The target was a TonB family protein from an unclassified Mesorhizobium.

Target sequence: MKASIASKGKAKAANGEAARSRYSGEIASKLAKANRLVSKSAQAKALNNATVSFVVLANGRVTDLELAKSSGSPELDQFALNLVRQQSPFPPIPPEIGISSWRFRAPIGPY

Starting nanobody, numbered sequentially along the chain: EVQLLESGGGEVQPGGSLRLSCAASGFTFNFYAMHWYRQAPGKQREWVSTIDESENTKYAESVKGRFTISRDNAKNTLYLQMSSLRAEDTAVYYCARRREGNTYLLVWGQGTLVTVKP

Predicted complex (target, then binder):
């Protein structure tokens, strides 16, 4: 993941650090809400969280979605991949962040 | 590379206060629960407190009411406000995050020493 630290001293409303935190917080919120839907069966079989890697494009579409680490439960692993697909499109990346895409690595699961 | 760097330790009198910080980098901080652990000399490392992704908090019984965990997601920083410190709180304090691939393994910082002395 490429993240640039932006100073709050940039002109006017340009505050890349705060904007990046707000955006990643929106992504986290969407994933957390959807994560509550993991079936109890899938959770019970998991030895760990699934870790998914994905790229969010400027328009919010997801590409390059991969399972970076298995949970030990094929059901949870598939749920994690589908969860990200179903959340697409995410909110567009705010222009003030200054990037055209952003790779996220996220844990999905009961742990 | 995930990195965690604790600071804010020092010597303090019983009843005193300290605020510990942990600067995090190399991962999306907002996505992870964060933990404080401590290790007193000659003892095993023990859990102190956890703050999850939604800022829900939990505390070890021995520190409830005296310690407050918090996070600043804009600064990728975890905090532990310690009050009413006691000699038994003397320990190296560690910031931690769960390691991928194993529920029981953590990524640790280097630790910061808190000494409570009469």
């Amino acid at each position: 993941m490429k993240a640039s630290i932006a100073s709050k001293g940039k002109a006017k409303a340009a505050n890349g650090e705060a904007a990046r935190s707000r955006y990643s917080g929106e992504i986290a919120s969407k994933l957390a809400k959807a994560n509550r839907l993991v079936s109890k069966s899938a959770q019970a079989k998991a030895l760990n969280n699934a870790t998914v890697s994905f790229v969010v494009l400027a328009n919010g579409r997801v590409t390059d979605l991969e399972l970076a680490k298995s949970s030990g439960s094929p059901e949870l692993d598939q749920f994690a991949l589908n969860l990200v697909r179903q959340q697409s499109p995410f909110p567009p990346i705010p222009p003030e962040i200054g990037i055209s895409s952003w790779r996220f690595r996220a844990p999905i699961g009961p742990y | 590379e995930v990195q965690l760097l604790e600071s804010g330790g020092g010597e303090v009198q019983p009843g005193g206060s300290l605020r510990l910080s942990c600067a995090a980098s190399g991962f999306t901080f907002n996505f992870y629960a964060m933990h404080w652990y401590r290790q007193a000399p000659g003892k095993q490392r023990e859990w102190v407190s956890t703050i999850d992704e939604s800022e829900n908090t939990k505390y070890a019984e021995s520190v409830k009411g005296r310690f407050t965990i918090s996070r600043d997601n804009a600064k990728n920083t975890l905090y532990l406000q310690m009050s009413s410190l006691r000699a038994e709180d003397t320990a190296v304090y560690y910031c931690a995050r769960r390691r991928e691939g194993n529920t029981y393994l953590l990524v640790w910082g280097q630790g910061t020493l808190v000494t409570v002395k009469p």

Every structure and binding effect described here was computed, not measured.

The first design carried Arg99Gly, in the binder's CDR3 loop, where the arginine had no steady contact with the target. Predicted affinity improved greatly over the start. The backbone of Gly99 now hydrogen-bonded to Asn48, in a target loop. Binder Arg98 also bonded to and rested against Asn48, and binder Glu100 reached target Lys69, although binder Thr103 lost touch with target Tyr111. Glycine's flexibility and lack of a side chain probably let CDR3 settle around Asn48. This became the working design.

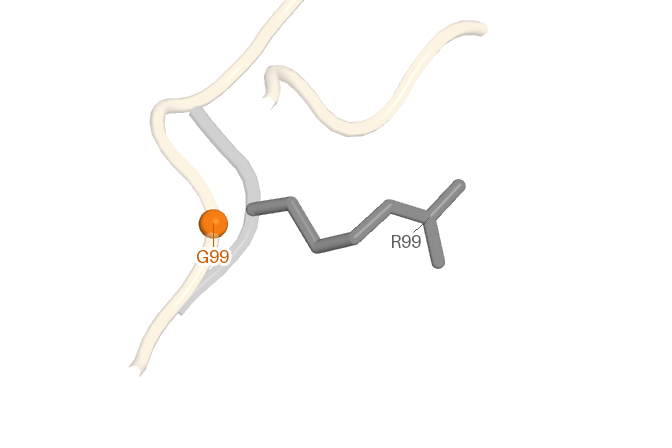
Arg99Gly, with the old side chain in gray and the new residue in orange; target residues, otherwise blue, are too distant to appear. In every panel, a dashed line is a polar contact in that particular model; only those that persist from model to model count as bonds in the text.

Next came Thr103Pro, at a CDR3 threonine whose backbone hydrogen-bonded to target Asn48. Taken alone, this swap was predicted to give tighter binding than the working design. Pro103 made no steady target contact, but its neighbor, binder Tyr104, now lay against Asn48. Proline restricts the backbone, and holding the loop in a useful shape may have outweighed the lost bond. The swap was kept.

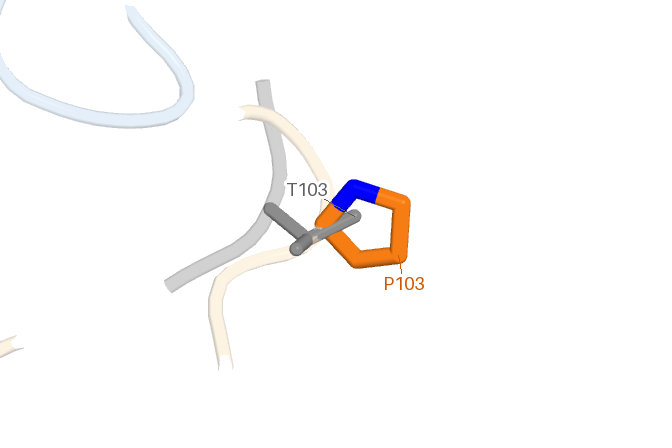
Thr103Pro, with no target residue close enough to be drawn.

Glu53Thr changed a CDR2 residue that had no lasting contact with the target. Bearing this swap, the binder was expected to bind about as strongly as before. Threonine did not engage the target either, which probably explained why losing the charge mattered little. The working design kept Glu53.

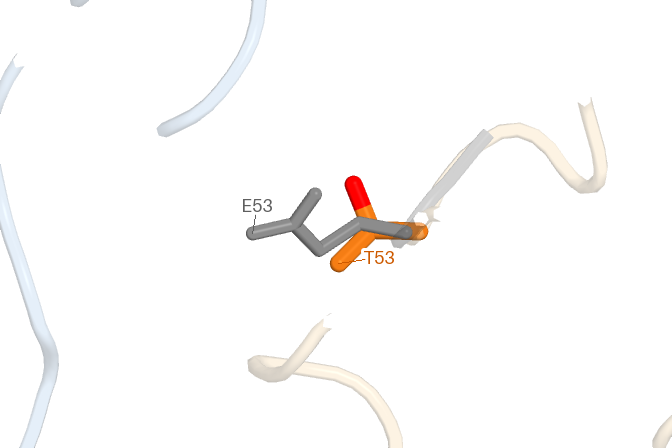
Glu53Thr, with no target residue near enough to show.

Phe31Tyr + Glu100Asp + Asn102Ile altered two binder loops. In CDR1, Phe31 nestled against the target's helix residues Ile27 and Ala28 and its strand from Phe104 to Pro107. In CDR3, Glu100 formed a salt bridge with target Arg105 and touched Thr51 and Lys69, while Asn102 met target Leu47. Computed affinity fell far below that of the working design. No reliable binding pose emerged, so the loss could not be assigned to any one swap, and all were dropped.

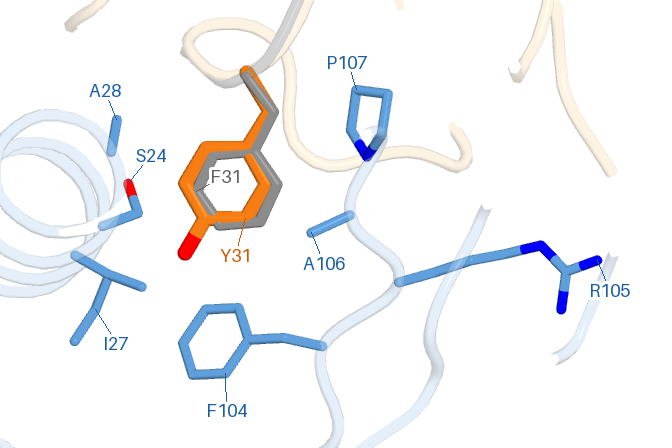
Phe31Tyr laid onto the earlier pose, among target Ser24, Ile27, Ala28 and Phe104 to Pro107.

Gly99Gln put a side chain on the binder glycine whose backbone bonded to target Asn48. On its own, it was predicted to make binding much weaker. The backbone bond survived, and binder Pro103 took over from Asn102 against target Leu47, but binder Asn30 and Tyr104 lost their respective contacts with target Gly25 and Asn48. A side chain here seemed to disturb the surrounding fit, so Gly99 stayed.

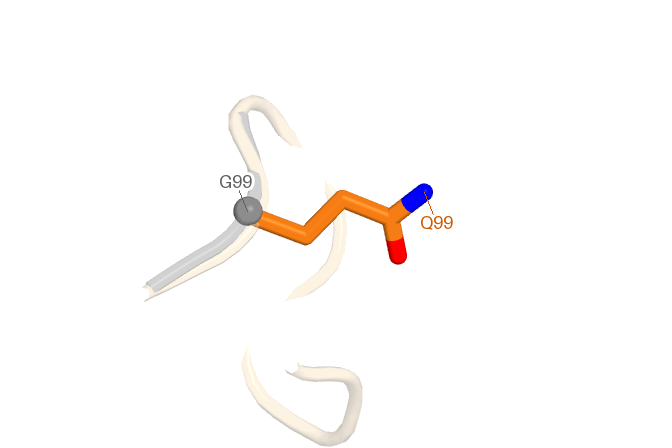
Gly99Gln, with no target residue within drawing distance.

The next design was Asn30Leu + Arg98Lys + Gly99Thr. Binder Asn30 hydrogen-bonded to Ser24 and the backbone of Ser21 on the target helix. Arg98 and Gly99 both bonded to target Asn48, and Arg98 also touched target Tyr111. With these swaps, the binder was modelled as binding far less strongly and could not be placed with confidence. Leucine cannot make asparagine's side-chain hydrogen bonds, though either CDR3 swap could also have been responsible.

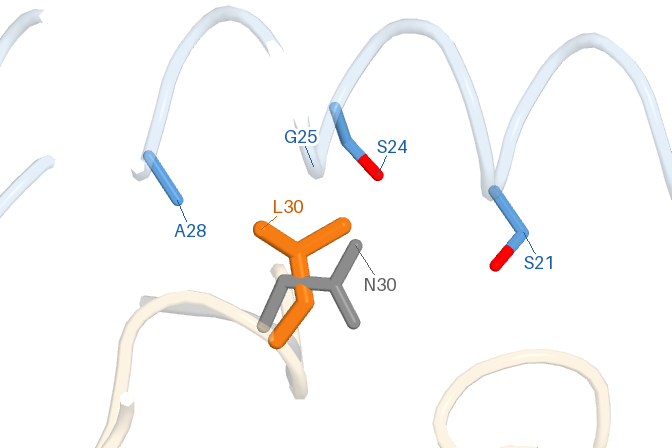
Asn30Leu superimposed on the earlier pose, beside target Ser21, Ser24, Gly25 and Ala28.

Asn30Ser + Gly99Pro + Gly101Asp replaced the same helix-binding asparagine and two CDR3 glycines whose backbones bonded to target Asn48. Predicted affinity dropped sharply against the working design, and the pose was uncertain. Proline and aspartate both allow fewer backbone shapes than glycine, which may have distorted CDR3, but their effects could not be separated from that of the shorter serine.

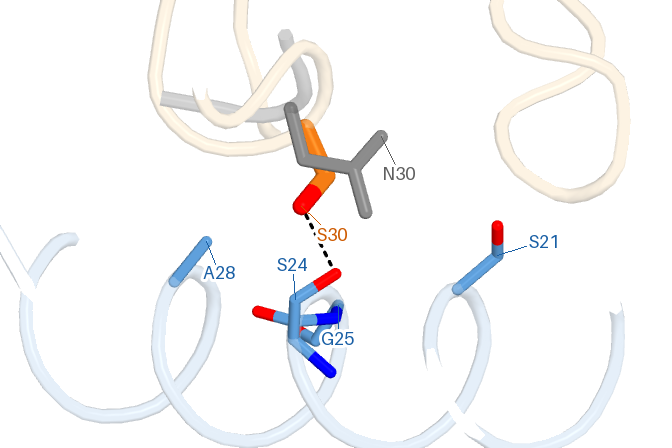
Asn30Ser, with target Ser21, Ser24, Gly25 and Ala28.

Tyr32Phe removed the hydroxyl from a CDR1 tyrosine that leaned on target Pro107. By itself, this swap was expected to loosen binding greatly. The ring still met Pro107, but the binder shifted and its Tyr104 came away from target Asn48. The hydroxyl may have helped set the binder's orientation, although the contacts did not show how. Tyr32 stayed.

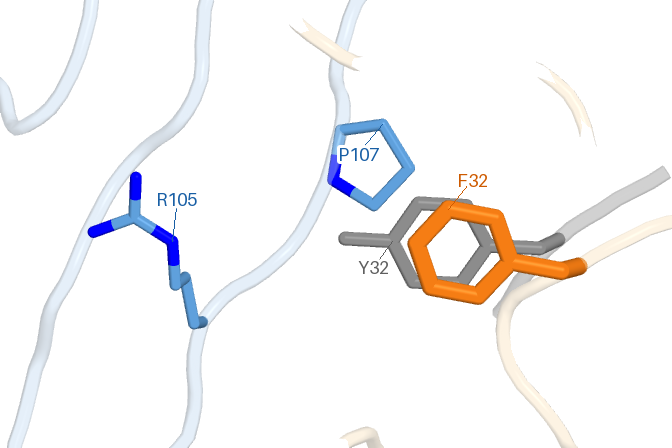
Tyr32Phe next to target Arg105 and Pro107.

Glu55Gly + Asn102Thr + Tyr104Ala combined a CDR2 position lacking steady target contact with two CDR3 positions: Asn102 touched target Leu47, and Tyr104 touched target Asn48. Carrying these swaps, the binder was predicted to bind more strongly. Thr102 and Ala104 kept the same partners, and Gly55 still had none, so the contacts did not explain the gain or single out a swap. A large ring was apparently unnecessary at binder position 104. All three swaps entered the working design.

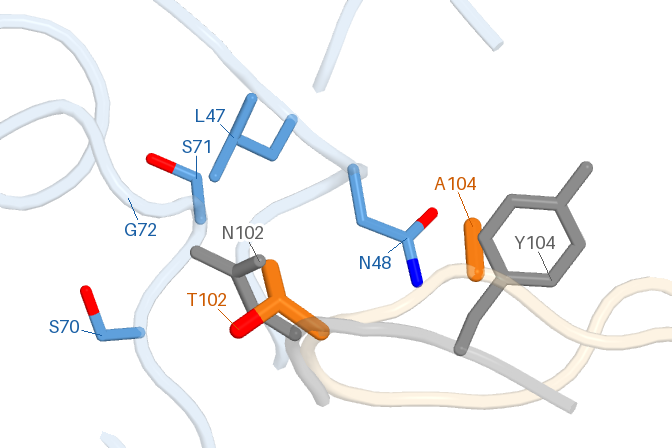
Asn102Thr and Tyr104Ala, with target Leu47, Asn48, Ser70, Ser71 and Gly72.

Thr28Val changed a CDR1 residue that only grazed target Ser24 and Phe104. Computed affinity stayed about level with the working design. Valine, similar in shape but nonpolar, settled against Phe104, yet this extra contact seemed too peripheral to matter. The swap was not carried forward.

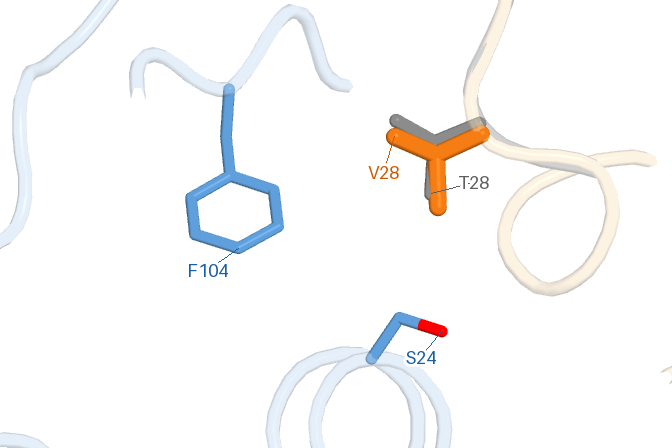
Thr28Val near target Ser24 and Phe104.

Gly101Val placed a branched side chain where the CDR3 backbone bonded to target Asn48. Taken alone, it was predicted to bind far less tightly than the working design. There was no trustworthy pose to inspect, but valine may have crowded the target or resisted a backbone bend that glycine adopts easily.

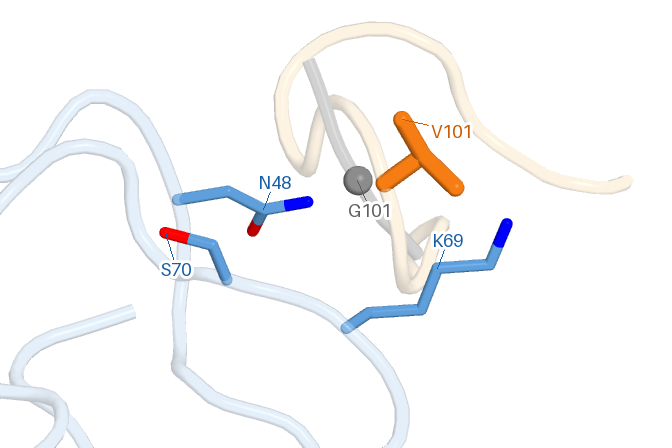
Gly101Val laid onto the earlier pose, near target Asn48, Lys69 and Ser70.

Asn30Glu + Glu100Pro + Thr102Gly replaced the binder's partners for the target's helix serines, Arg105 and Leu47, respectively. Bearing this set, the binder was expected to bind much less strongly, and its placement was unresolved. Proline could not have kept the salt bridge to Arg105, but a new charge by the helix or the missing side chain by Leu47 might have mattered as much.

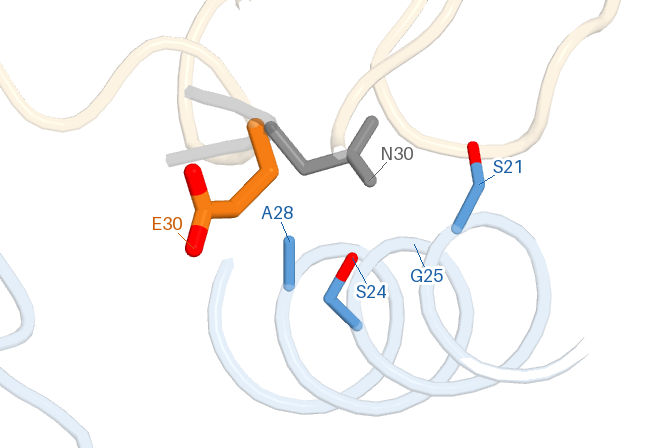
Asn30Glu beside target Ser21, Ser24, Gly25 and Ala28.

Arg98Tyr + Glu100Val + Ala104Leu lay entirely within CDR3. Arg98 contacted target Asn48 and Tyr111, Glu100 paired with target Arg105, and Ala104 rested on Asn48. Modelled affinity diminished greatly versus the working design, with no dependable pose. Trading charged side chains for more hydrophobic ones plausibly cost polar interactions, though no swap's share could be isolated.

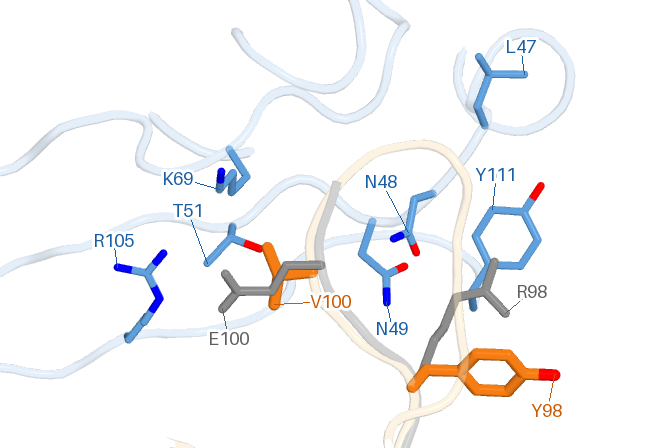
Arg98Tyr and Glu100Val overlaid on the earlier pose, with target residues including Asn48, Thr51, Lys69, Arg105 and Tyr111.

Arg98Trp changed only the binder arginine that hydrogen-bonded to target Asn48 and lay against Tyr111. This single swap was predicted to weaken binding severely, and it left the binder's position in doubt. Tryptophan's rigid, bulky ring probably could not mimic a flexible chain with a polar tip.

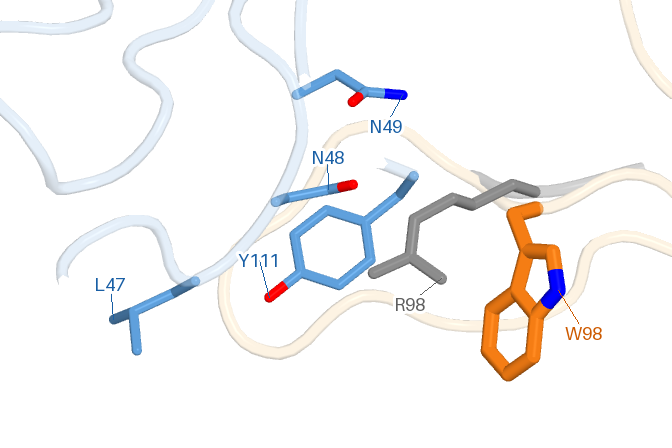
Arg98Trp placed on the earlier pose, among target Leu47, Asn48, Asn49 and Tyr111.

Gly99Tyr introduced an aromatic ring where the binder's backbone bonded to target Asn48. With this swap, the binder was computed to bind far less strongly. As with glutamine, the backbone bond remained and contact was lost elsewhere, this time between binder Glu100 and target Lys69. Arginine, glutamine and tyrosine had all fared much worse than glycine, suggesting that the loop's fit depended on its small size or flexibility.

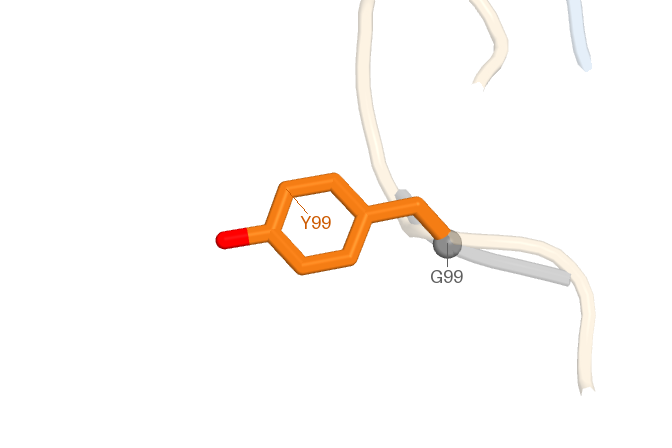
Gly99Tyr, with no target residue close enough to appear.

Asn30Phe + Phe31Tyr + Gly101Pro changed the binder's hydrogen-bonding partner for the target helix, its ring between helix and strand, and a glycine bonded to target Asn48. Predicted affinity fell steeply relative to the working design, and no convincing complex formed in the model. Lost hydrogen bonds, added bulk and a stiffer CDR3 were all possible causes.

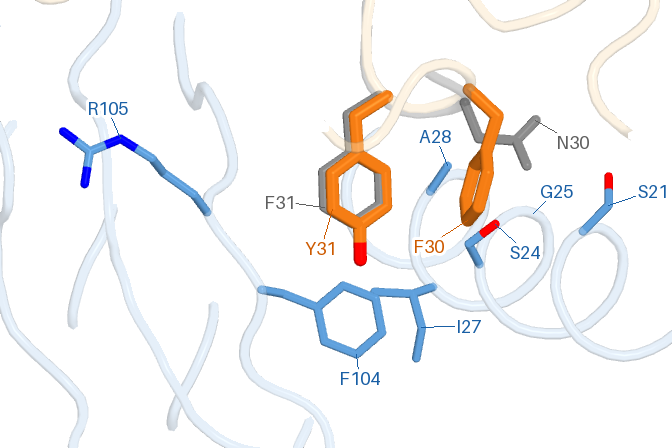
Asn30Phe and Phe31Tyr laid onto the earlier pose, with target Ser21, Ser24, Gly25, Ile27, Ala28, Phe104 and Arg105.

Phe31Tyr was then tried separately, adding a hydroxyl to the binder ring that sat against target Ile27, Ala28 and Phe104 to Pro107. Even alone, it was expected to make binding far weaker. The pose was unreliable, but a snug, largely nonpolar patch may have offered the hydroxyl neither room nor a partner. This swap could have sufficed to sink both earlier combinations containing it, though that did not clear their other swaps.

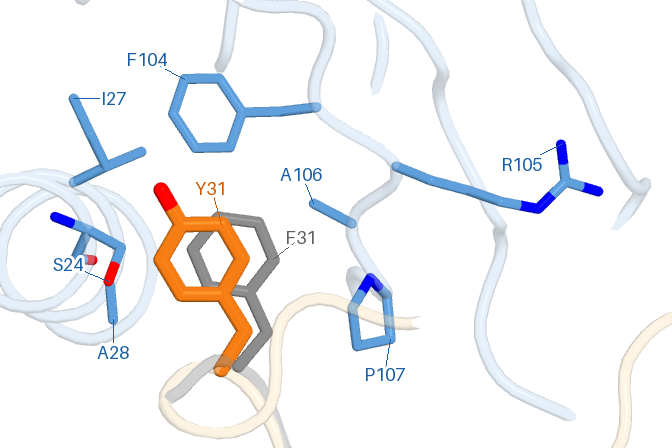
Phe31Tyr superimposed on the earlier pose, with target Ser24, Ile27, Ala28 and Phe104 to Pro107.

Arg98Lys kept the positive charge at the binder position touching target Asn48 and Tyr111. Bearing lysine, the binder was predicted to bind less strongly, a milder loss than with tryptophan. Lys98 still lay against Tyr111 but no longer hydrogen-bonded to Asn48. Arginine's longer reach and broad hydrogen-bonding tip therefore seemed to supply something that charge alone did not.

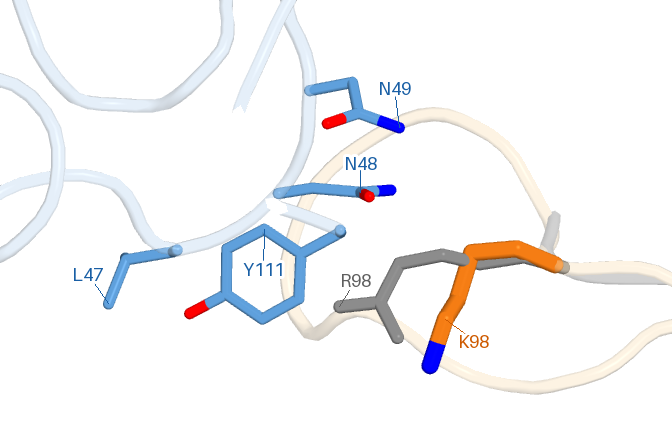
Arg98Lys among target Leu47, Asn48, Asn49 and Tyr111.

Tyr32Val + Glu100His + Thr102Tyr replaced the binder's ring on target Pro107, its salt bridge to Arg105 and its contact with Leu47. Computed affinity was far lower than for the working design, and no pose could be trusted. Losing the ring, losing the negative charge and adding bulk near Leu47 could each have contributed. None was kept.

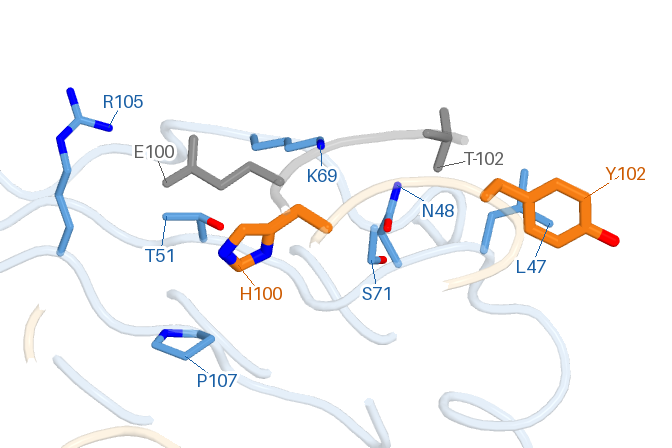
Glu100His and Thr102Tyr, with target residues including Leu47, Asn48, Thr51, Lys69 and Arg105.

The best design overall carried Glu55Gly + Arg99Gly + Asn102Thr + Thr103Pro + Tyr104Ala. It was predicted to bind far better than the start, with a confidently modelled interface.

Final sequence: EVQLLESGGGEVQPGGSLRLSCAASGFTFNFYAMHWYRQAPGKQREWVSTIDESGNTKYAESVKGRFTISRDNAKNTLYLQMSSLRAEDTAVYYCARRGEGTPALLVWGQGTLVTVKP

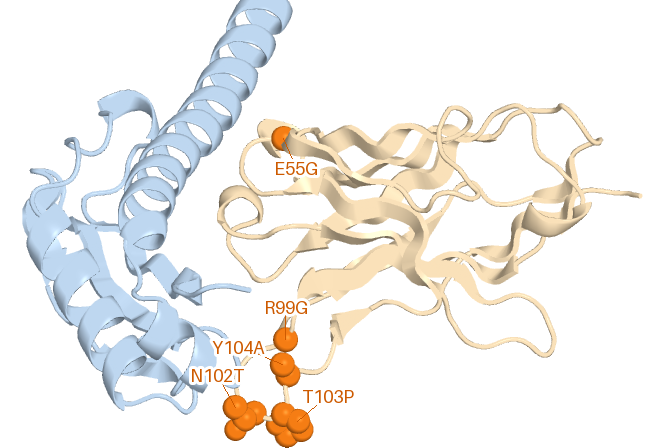
The whole final complex, with the target in pale blue, the binder in pale orange and side chains that differ from the start as orange spheres.

The predictions favored a binder that held this target in two places. Against the target's helix and adjoining strand, they favored a plain phenylalanine ring at binder position 31 and a tyrosine at 32, where adding or removing a single hydroxyl, respectively, was very costly. Binder Asn30 supplied hydrogen bonds to target Ser21 and Ser24, which suggested a small polar side chain there, although it was only ever changed in combination. The framework backbone at Ala74 also bonded to Ser21.

Around target Asn48, the predictions favored arginine at binder position 98 and glycines at 99 and 101. Between those glycines, Glu100 offered a negative charge to target Arg105, though its contribution was never isolated. Proline was favored at binder position 103, and the compact Thr102 and Ala104 did well as a group with Gly55. The swaps at binder positions 28 and 53 made little difference. What the predictions argued against most clearly was putting side chains on those two CDR3 glycines, replacing Arg98 even with lysine, or altering the aromatic pair at 31 and 32, however conservative the swap looked.